# Replacements in an antibody Fv against a GFA family protein

The target is a GFA family protein from Hyphomicrobiales: MADERVKSGQCLCGAVKLSASGPFREVIACHCKQCRRWTGYYWGATSVYCDNLSIDEGEEQIAWYQSSDVARRAFCRCCGSSLFYHRSDQAEDAEHTISISPGLFDDPSGFRHGSQIHCEDAGDYYDLPDYGAPRGFAPE

The starting Fv, numbered sequentially along each chain, is: VH: QVQLQQSGAELVRPGTSVKISCKASGYSFTFGMMGWVKQRPGHGLEWIGDILALSGKINYNEKFKGKATLTADTSSSTAYMQLSSLTSEDSAVYFCATKVNGQFYWGQGTTLTVSS VL: DIQMTQSSSSFSVSLGDRTTITCKASEDIKDRLAWFQQKPGNAPRLLISGATTLGTGVPSRFSGSGSGKDYTLSITSLQTEDVATYYCQQYYSAPITFGGGTKLEIK

Predicted complex (target, then binder):
Amino acid sequence: MADERVKSGQCLCGAVKLSASGPFREVIACHCKQCRRWTGYYWGATSVYCDNLSIDEGEEQIAWYQSSDVARRAFCRCCGSSLFYHRSDQAEDAEHTISISPGLFDDPSGFRHGSQIHCEDAGDYYDLPDYGAPRGFAPE
Amino acid sequence: QVQLQQSGAELVRPGTSVKISCKASGYSFTFGMMGWVKQRPGHGLEWIGDILALSGKINYNEKFKGKATLTADTSSSTAYMQLSSLTSEDSAVYFCATKVNGQFYWGQGTTLTVSS
Amino acid sequence: DIQMTQSSSSFSVSLGDRTTITCKASEDIKDRLAWFQQKPGNAPRLLISGATTLGTGVPSRFSGSGSGKDYTLSITSLQTEDVATYYCQQYYSAPITFGGGTKLEIK
Repeated sequence: MADERVKSGQCLCGAVKLSASGPFREVIACHCKQCRRWTGYYWGATSVYCDNLSIDEGEEQIAWYQSSDVARRAFCRCCGSSLFYHRSDQAEDAEHTISISPGLFDDPSGFRHGSQIHCEDAGDYYDLPDYGAPRGFAPE
Repeated sequence: QVQLQQSGAELVRPGTSVKISCKASGYSFTFGMMGWVKQRPGHGLEWIGDILALSGKINYNEKFKGKATLTADTSSSTAYMQLSSLTSEDSAVYFCATKVNGQFYWGQGTTLTVSS
Repeated sequence: DIQMTQSSSSFSVSLGDRTTITCKASEDIKDRLAWFQQKPGNAPRLLISGATTLGTGVPSRFSGSGSGKDYTLSITSLQTEDVATYYCQQYYSAPITFGGGTKLEIK
């Protein structure tokens, strides 16, 4: 069977509580301008199928910002924690995915960096991590 | 526990429109896809389309474009399907269905009868 | 569009026997295959998802197998409550498509 392990987590203030089950995509570090403005650094994100994500508490505290024609970013309106990134241009797939900050989970184990994207936009105030993964460029 | 409760049976005249509701509970509606399926007597299951409540993004079966209109209201956790320009071919049982953690859940069905 | 073909529209089988129902996709669906059971007057009920994963509360006499384009639902030790119509469904790509159904009857 695929990895069925359920992970629970929350935003910084605890107003939003969530659960997600795998499979979890490898963590991608995104260095794009939007991610830098959003988090101050690159944003590391895992991903699950949308139907494997549950908001257990505080869904009304989730705010969404349309960050491009096809992308939305979610954060907690109470504490500002970065939560989700979702692209609406997944129309051809019968199953949609959503990106999640892995730092939200109580148990951070089992996450590994797999790749980095938009490295051309990285700030000079941090070094690019070297996890042995290819560096690449991808649309947001 | 996941439950999908559909609105009741409809008896309508040709040329009118009808709106069928599907109220969801027991899962995070906003992150779910709600699908709609048609079943005529003696026929199989025919997918009409689905809507992701999070974005409002809809996939329609080409056969039902112009016939069906899907919407979702996250504040009430309710999905809707409107069928327009009704004919006798639209007489069927209509189901809503969703997937949660790899499991498929179905509403009880709504019988639509289009009769002159 | 991905066509789903169930080779038989109906079977007659004896209680206690093993039976199989097959489903063929027109292209590789990457194990995004579900089997549903439907009795008259009821909504479909999930039996198998992901080609092989038994649905919650489904008896272990049901099992799924296959990959790529070719998928099989097996029922061992057939019971009277297993009389129903069985549908396969692919959920790999839109439009979602169903097989034509296989009605299972008792001899």

Every structure and binding outcome here is a prediction from modelled complexes, not a measurement.

1. We begin with heavy-chain L54I and S55Y plus light-chain R32Y, which are predicted to weaken binding greatly. In the starting design, heavy-chain Leu54 rests against target Trp64 and His86, and its backbone hydrogen-bonds to target Arg72. Its neighbour Ser55 only grazes the surface. Light-chain Arg32 hydrogen-bonds to target Tyr49 and forms a salt bridge with Glu95, a charge pairing that tyrosine cannot supply. The variant cannot be placed reliably, so we cannot single out a cause. The starting design remains the incumbent.

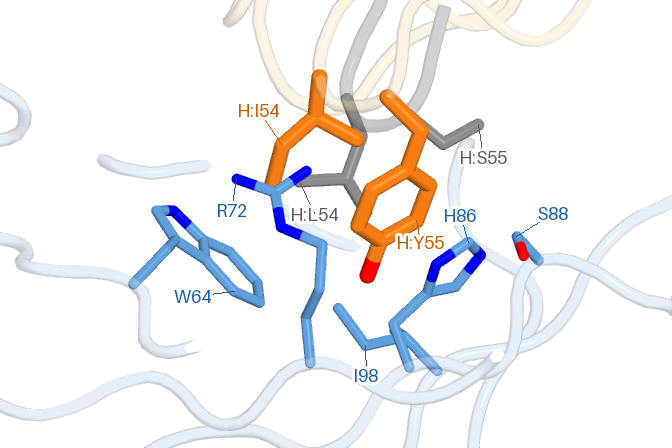
Heavy-chain L54I and S55Y are laid onto the earlier pose, with old side chains gray, new ones orange, and target residues, including Trp64, Arg72 and His86, blue. Dashes in these pictures mark polar contacts in a single prediction; the text counts only contacts that most of the models share.

2. Heavy-chain N59Y with light-chain A94S is far inferior by the score. Both original residues lightly touch a target loop, Asn59 at Ala91 and Asp93, and light-chain Ala94 at target Glu92 and Ala94. Perhaps there is little room for larger side chains here, but no dependable complex emerges to show it. We keep the incumbent.

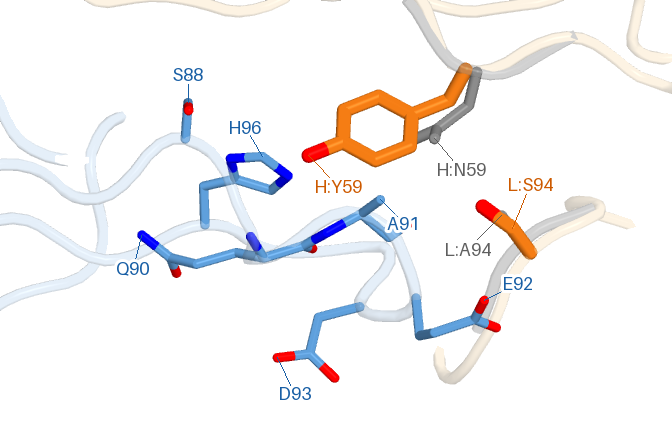
Heavy-chain N59Y and light-chain A94S are overlaid on the earlier pose beside target Ala91, Glu92 and Asp93.

3. Heavy-chain L52M leaves predicted binding about the same. Leucine lies against target His96, whereas the more flexible methionine reaches target Cys50, and heavy-chain Met33 takes up contact with His96. This looks like an even trade, and Leu52 stays.

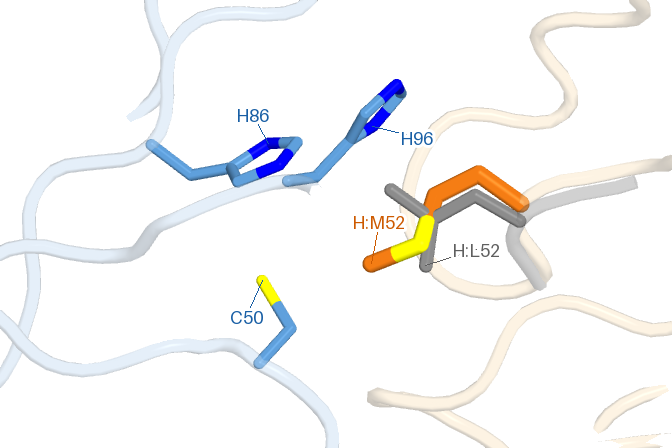
Heavy-chain L52M is shown with target Cys50, His86 and His96.

4. Next comes heavy-chain S28T, which is superior by the score. Serine, in the first heavy-chain binding loop, touches target Ser54 and hydrogen-bonds to the backbone of Ile55. Threonine keeps that bond and shifts its packing to Ile55. The likely benefit is its extra methyl group, which offers a nonpolar neighbour some surface without sacrificing the hydroxyl. This variant becomes the incumbent.

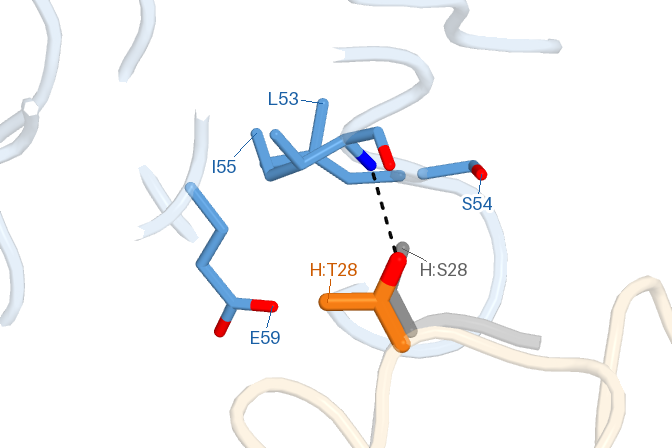
Heavy-chain S28T is shown with target Ser54, Ile55 and Glu59.

5. With heavy-chain G102N, the score is essentially unchanged. Glycine, in the third heavy-chain loop, makes a backbone hydrogen bond to target Asp51. Asparagine merely brushes target Asn52, and heavy-chain Asn101 also loses a backbone bond to Asp51. The contacts do not explain why these losses cost so little. The incumbent stands.

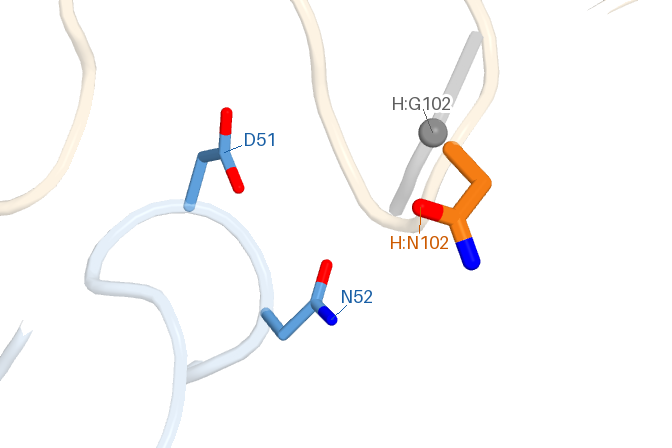
Heavy-chain G102N appears beside target Asp51 and Asn52.

6. This step combines heavy-chain G32A, S55D and G102N, and is predicted to strengthen binding. Ala32 lightly touches target Asp51, where glycine had no steady contact. Asp55 settles against target His86 and Ser88, polar partners that serine only skimmed. Asn102 again makes only glancing contact, with the same backbone bonds lost. Meanwhile, heavy-chain Phe31 gains a backbone-to-backbone hydrogen bond with Asp51 and gives up packing against target Cys50 and Ile98. Since G102N alone is neutral, the other replacements plausibly matter, but we cannot divide the credit. All three are carried forward.

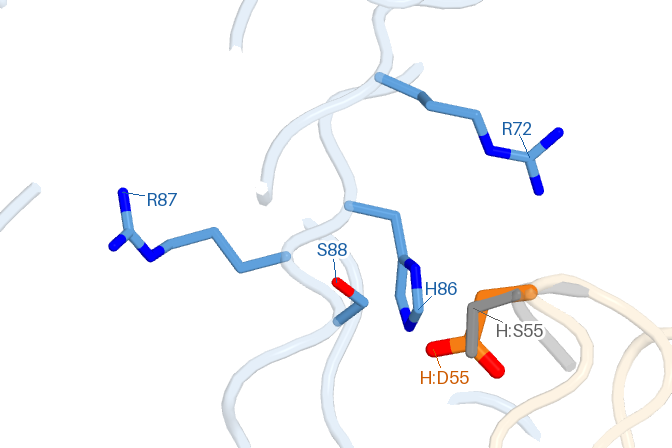
Heavy-chain S55D is shown with target Arg72, His86 and Ser88.

7. Heavy-chain L54N, D55E and N101S together are far inferior by the score. Asparagine puts a polar amide where leucine meets target Trp64 and His86, and glutamate lengthens the side chain beside His86 and Ser88. Serine shortens heavy-chain Asn101, which hydrogen-bonds to target Ser21 and pairs backbones with Asp51. Any of these could disturb the fit, but without a trustworthy pose the new contacts are unknown. None is kept.

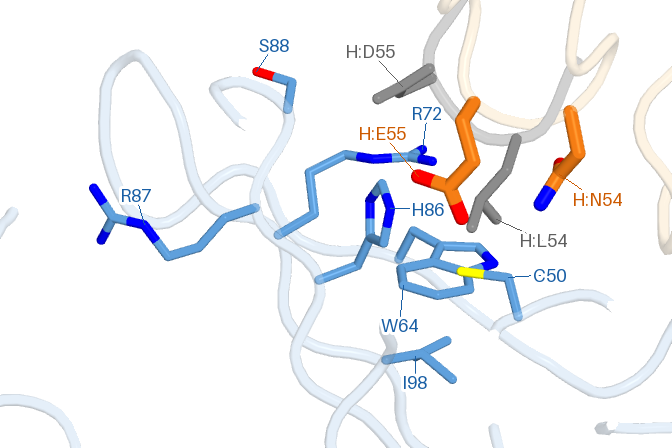
Heavy-chain L54N and D55E are laid onto the earlier pose near target Trp64, His86 and Ser88.

8. Now we take heavy-chain T28S and F104Y with light-chain Y91R, and predicted binding weakens sharply. Ser28 still touches target Ile55, but trades the hydrogen bond to its backbone for one to Glu59. Heavy-chain position 104 has no steady target contact either way. Light-chain Arg91 swaps tyrosine's packing against target Glu95 for a salt bridge, while heavy-chain Lys99 loses its packing there and heavy-chain Lys57 gains contact with target His96. Glu95 already has positive partners, so another may crowd the site, although this step does not isolate that effect. The incumbent holds.

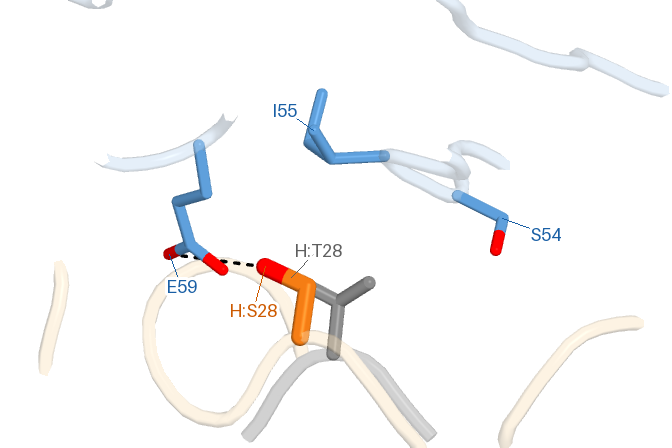
Heavy-chain T28S appears with target Ser54, Ile55 and Glu59.

9. Heavy-chain L54R, on its own, is predicted to weaken binding greatly. A long, charged side chain replaces the leucine that lies against target Trp64 and His86, close to the positive Arg72. The model finds no convincing placement, so lost hydrophobic fit and charge repulsion are inferences. Isoleucine and asparagine also appear here in poorly scoring combinations, consistent with a preference for leucine's shape as well as its nonpolar character. We retain Leu54.

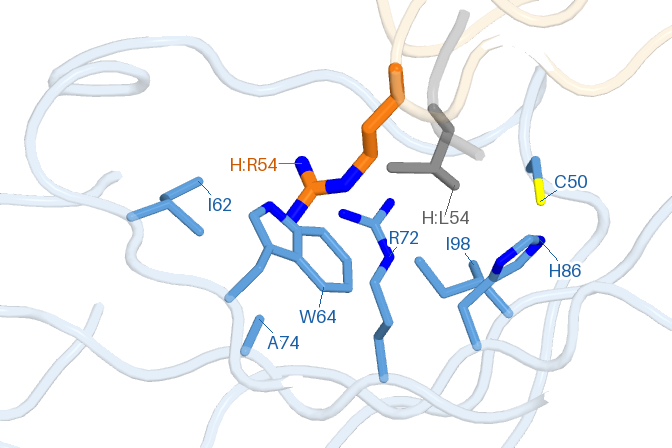
Heavy-chain L54R is overlaid on the earlier pose among target Trp64, Arg72 and His86.

10. The pair heavy-chain M33K and light-chain P95V is superior by the score. Like methionine, Lys33 lies along target His96, but it also hydrogen-bonds to the backbone of target Asp93 and Ala94. Lysine suits such a spot, with a hydrocarbon stem for packing and a charged tip for carbonyl oxygens. Light-chain position 95 has no steady target contact before or after. Elsewhere, heavy-chain Lys57 gains contact with target Ser88, light-chain Arg32 a hydrogen bond to target Tyr49, and light-chain Ala94 contact with target Asp93. Lysine offers the more direct explanation, but removing proline may let the light-chain loop adjust. Both enter the incumbent.

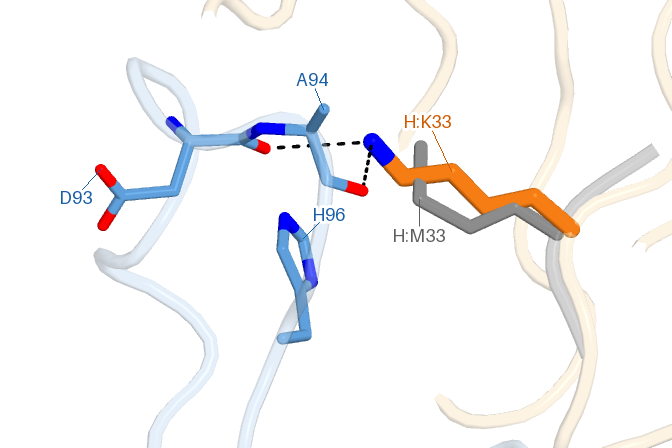
Heavy-chain M33K is shown with target Asp93, Ala94 and His96.

11. Heavy-chain L52T and V100W give a design that is inferior by the score. The shorter threonine loses leucine's contact with target His96, while tryptophan presses against target Asp51, which valine only grazed. In the heavy chain, Phe31 also loses its backbone bond with Asp51, Lys33 its bond to target Asp93, and Lys99 its packing against target Glu95. The added bulk apparently fails to repay these losses, and both replacements are dropped.

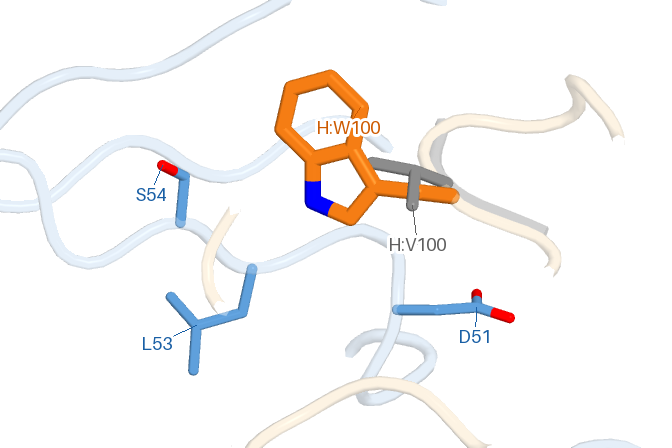
Heavy-chain V100W appears beside target Asp51, Leu53 and Ser54.

12. With heavy-chain T28W and D55L plus light-chain S93M, binding is predicted to be much weaker. Tryptophan removes the small hydroxyl-bearing side chain at target Ile55, and leucine removes the carboxylate beside target His86 and Ser88. Methionine enlarges a residue that skims the target loop from Glu92 to Ala94. No reliable complex is available to separate these effects, and the incumbent is unchanged.

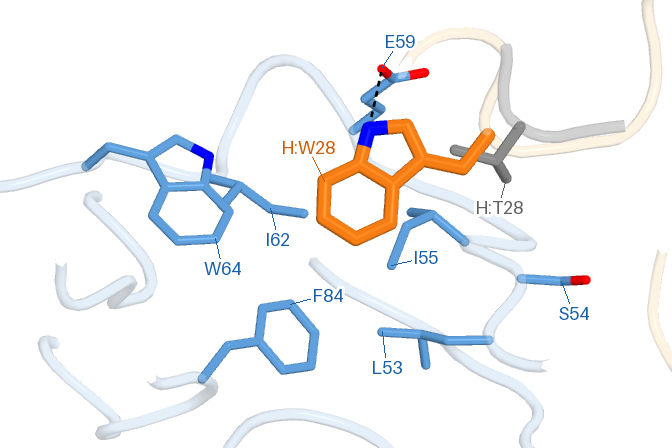
Heavy-chain T28W is shown with target Ser54, Ile55, Glu59 and Trp64.

13. Heavy-chain K99L and N101S with light-chain Y91F are far inferior by the score. Lys99 forms salt bridges with target Asp51 and Glu95, which leucine cannot do. Serine may fall short of target Ser21, and phenylalanine lacks the hydroxyl of the tyrosine beside Glu95. The lost charge is a natural suspect, but the pose is uncertain, and N101S also features in the large drop at step 7. We keep none of them.

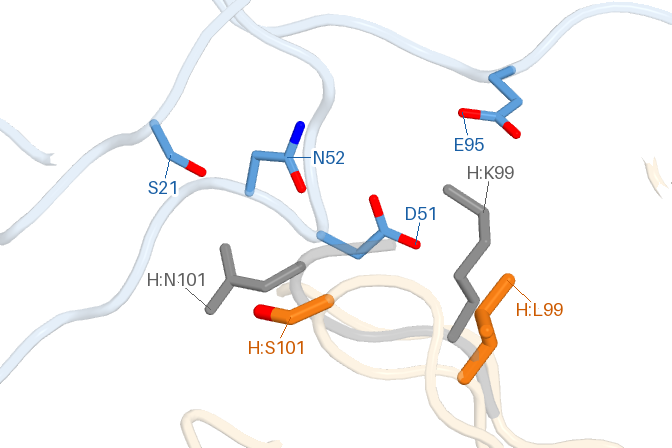
Heavy-chain K99L and N101S appear with target Ser21, Asp51 and Glu95.

14. Heavy-chain F31L scores about level with the incumbent. Leucine preserves phenylalanine's contacts with target Leu53 and Ile55 and the backbone bond with Asp51, and it adds contact with Cys50. This patch seems to need a hydrophobic side chain, though not necessarily a ring. With no clear gain, Phe31 stays.

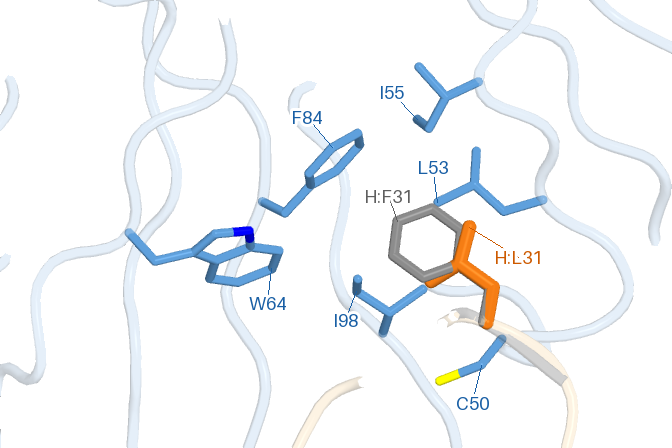
Heavy-chain F31L is shown with target Cys50, Leu53 and Ile55.

The best design overall comes from step 10 and is far superior to the start by the score, with a confidently modelled interface. It carries heavy-chain S28T, G32A, M33K, S55D and G102N, and light-chain P95V.

Its sequence is: VH: QVQLQQSGAELVRPGTSVKISCKASGYTFTFAKMGWVKQRPGHGLEWIGDILALDGKINYNEKFKGKATLTADTSSSTAYMQLSSLTSEDSAVYFCATKVNNQFYWGQGTTLTVSS VL: DIQMTQSSSSFSVSLGDRTTITCKASEDIKDRLAWFQQKPGNAPRLLISGATTLGTGVPSRFSGSGSGKDYTLSITSLQTEDVATYYCQQYYSAVITFGGGTKLEIK

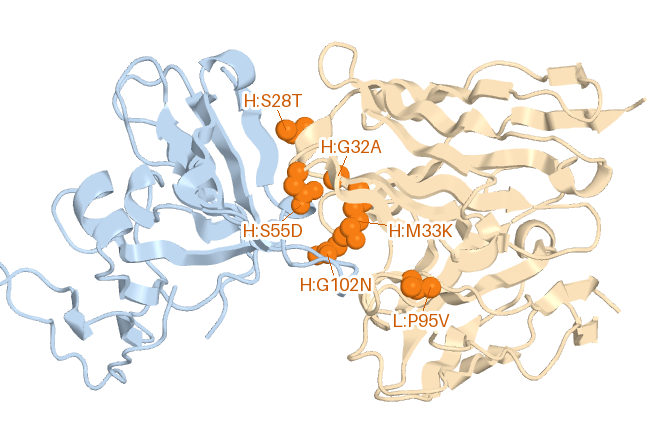
The whole final complex shows the target in pale blue and the binder in pale orange, with side chains that differ from the start as orange spheres.

So what does this target want? On the heavy chain, the predictions favor threonine at 28 against target Ile55, phenylalanine or leucine at 31 beside target Leu53 and Ile55, leucine or methionine at 52, and leucine at 54 against target Trp64 and His86. Around these, the favored design places polar heavy-chain residues: Thr30 at target Glu59, Lys33 at the backbone of Asp93 and Ala94, Asp55 at His86 and Ser88, and Asn101 at Ser21. Heavy-chain Lys99 bridges the target's acidic Asp51 and Glu95, with light-chain Arg32 and Tyr91 also meeting Glu95. Support for these polar choices comes from modelled contacts and combined replacements.

The predictions most clearly disfavor arginine at heavy-chain 54. More tentatively, they argue against bulky rings at heavy-chain 28 and 100, against removing the positive charges around target Glu95, and against crowding another in beside them.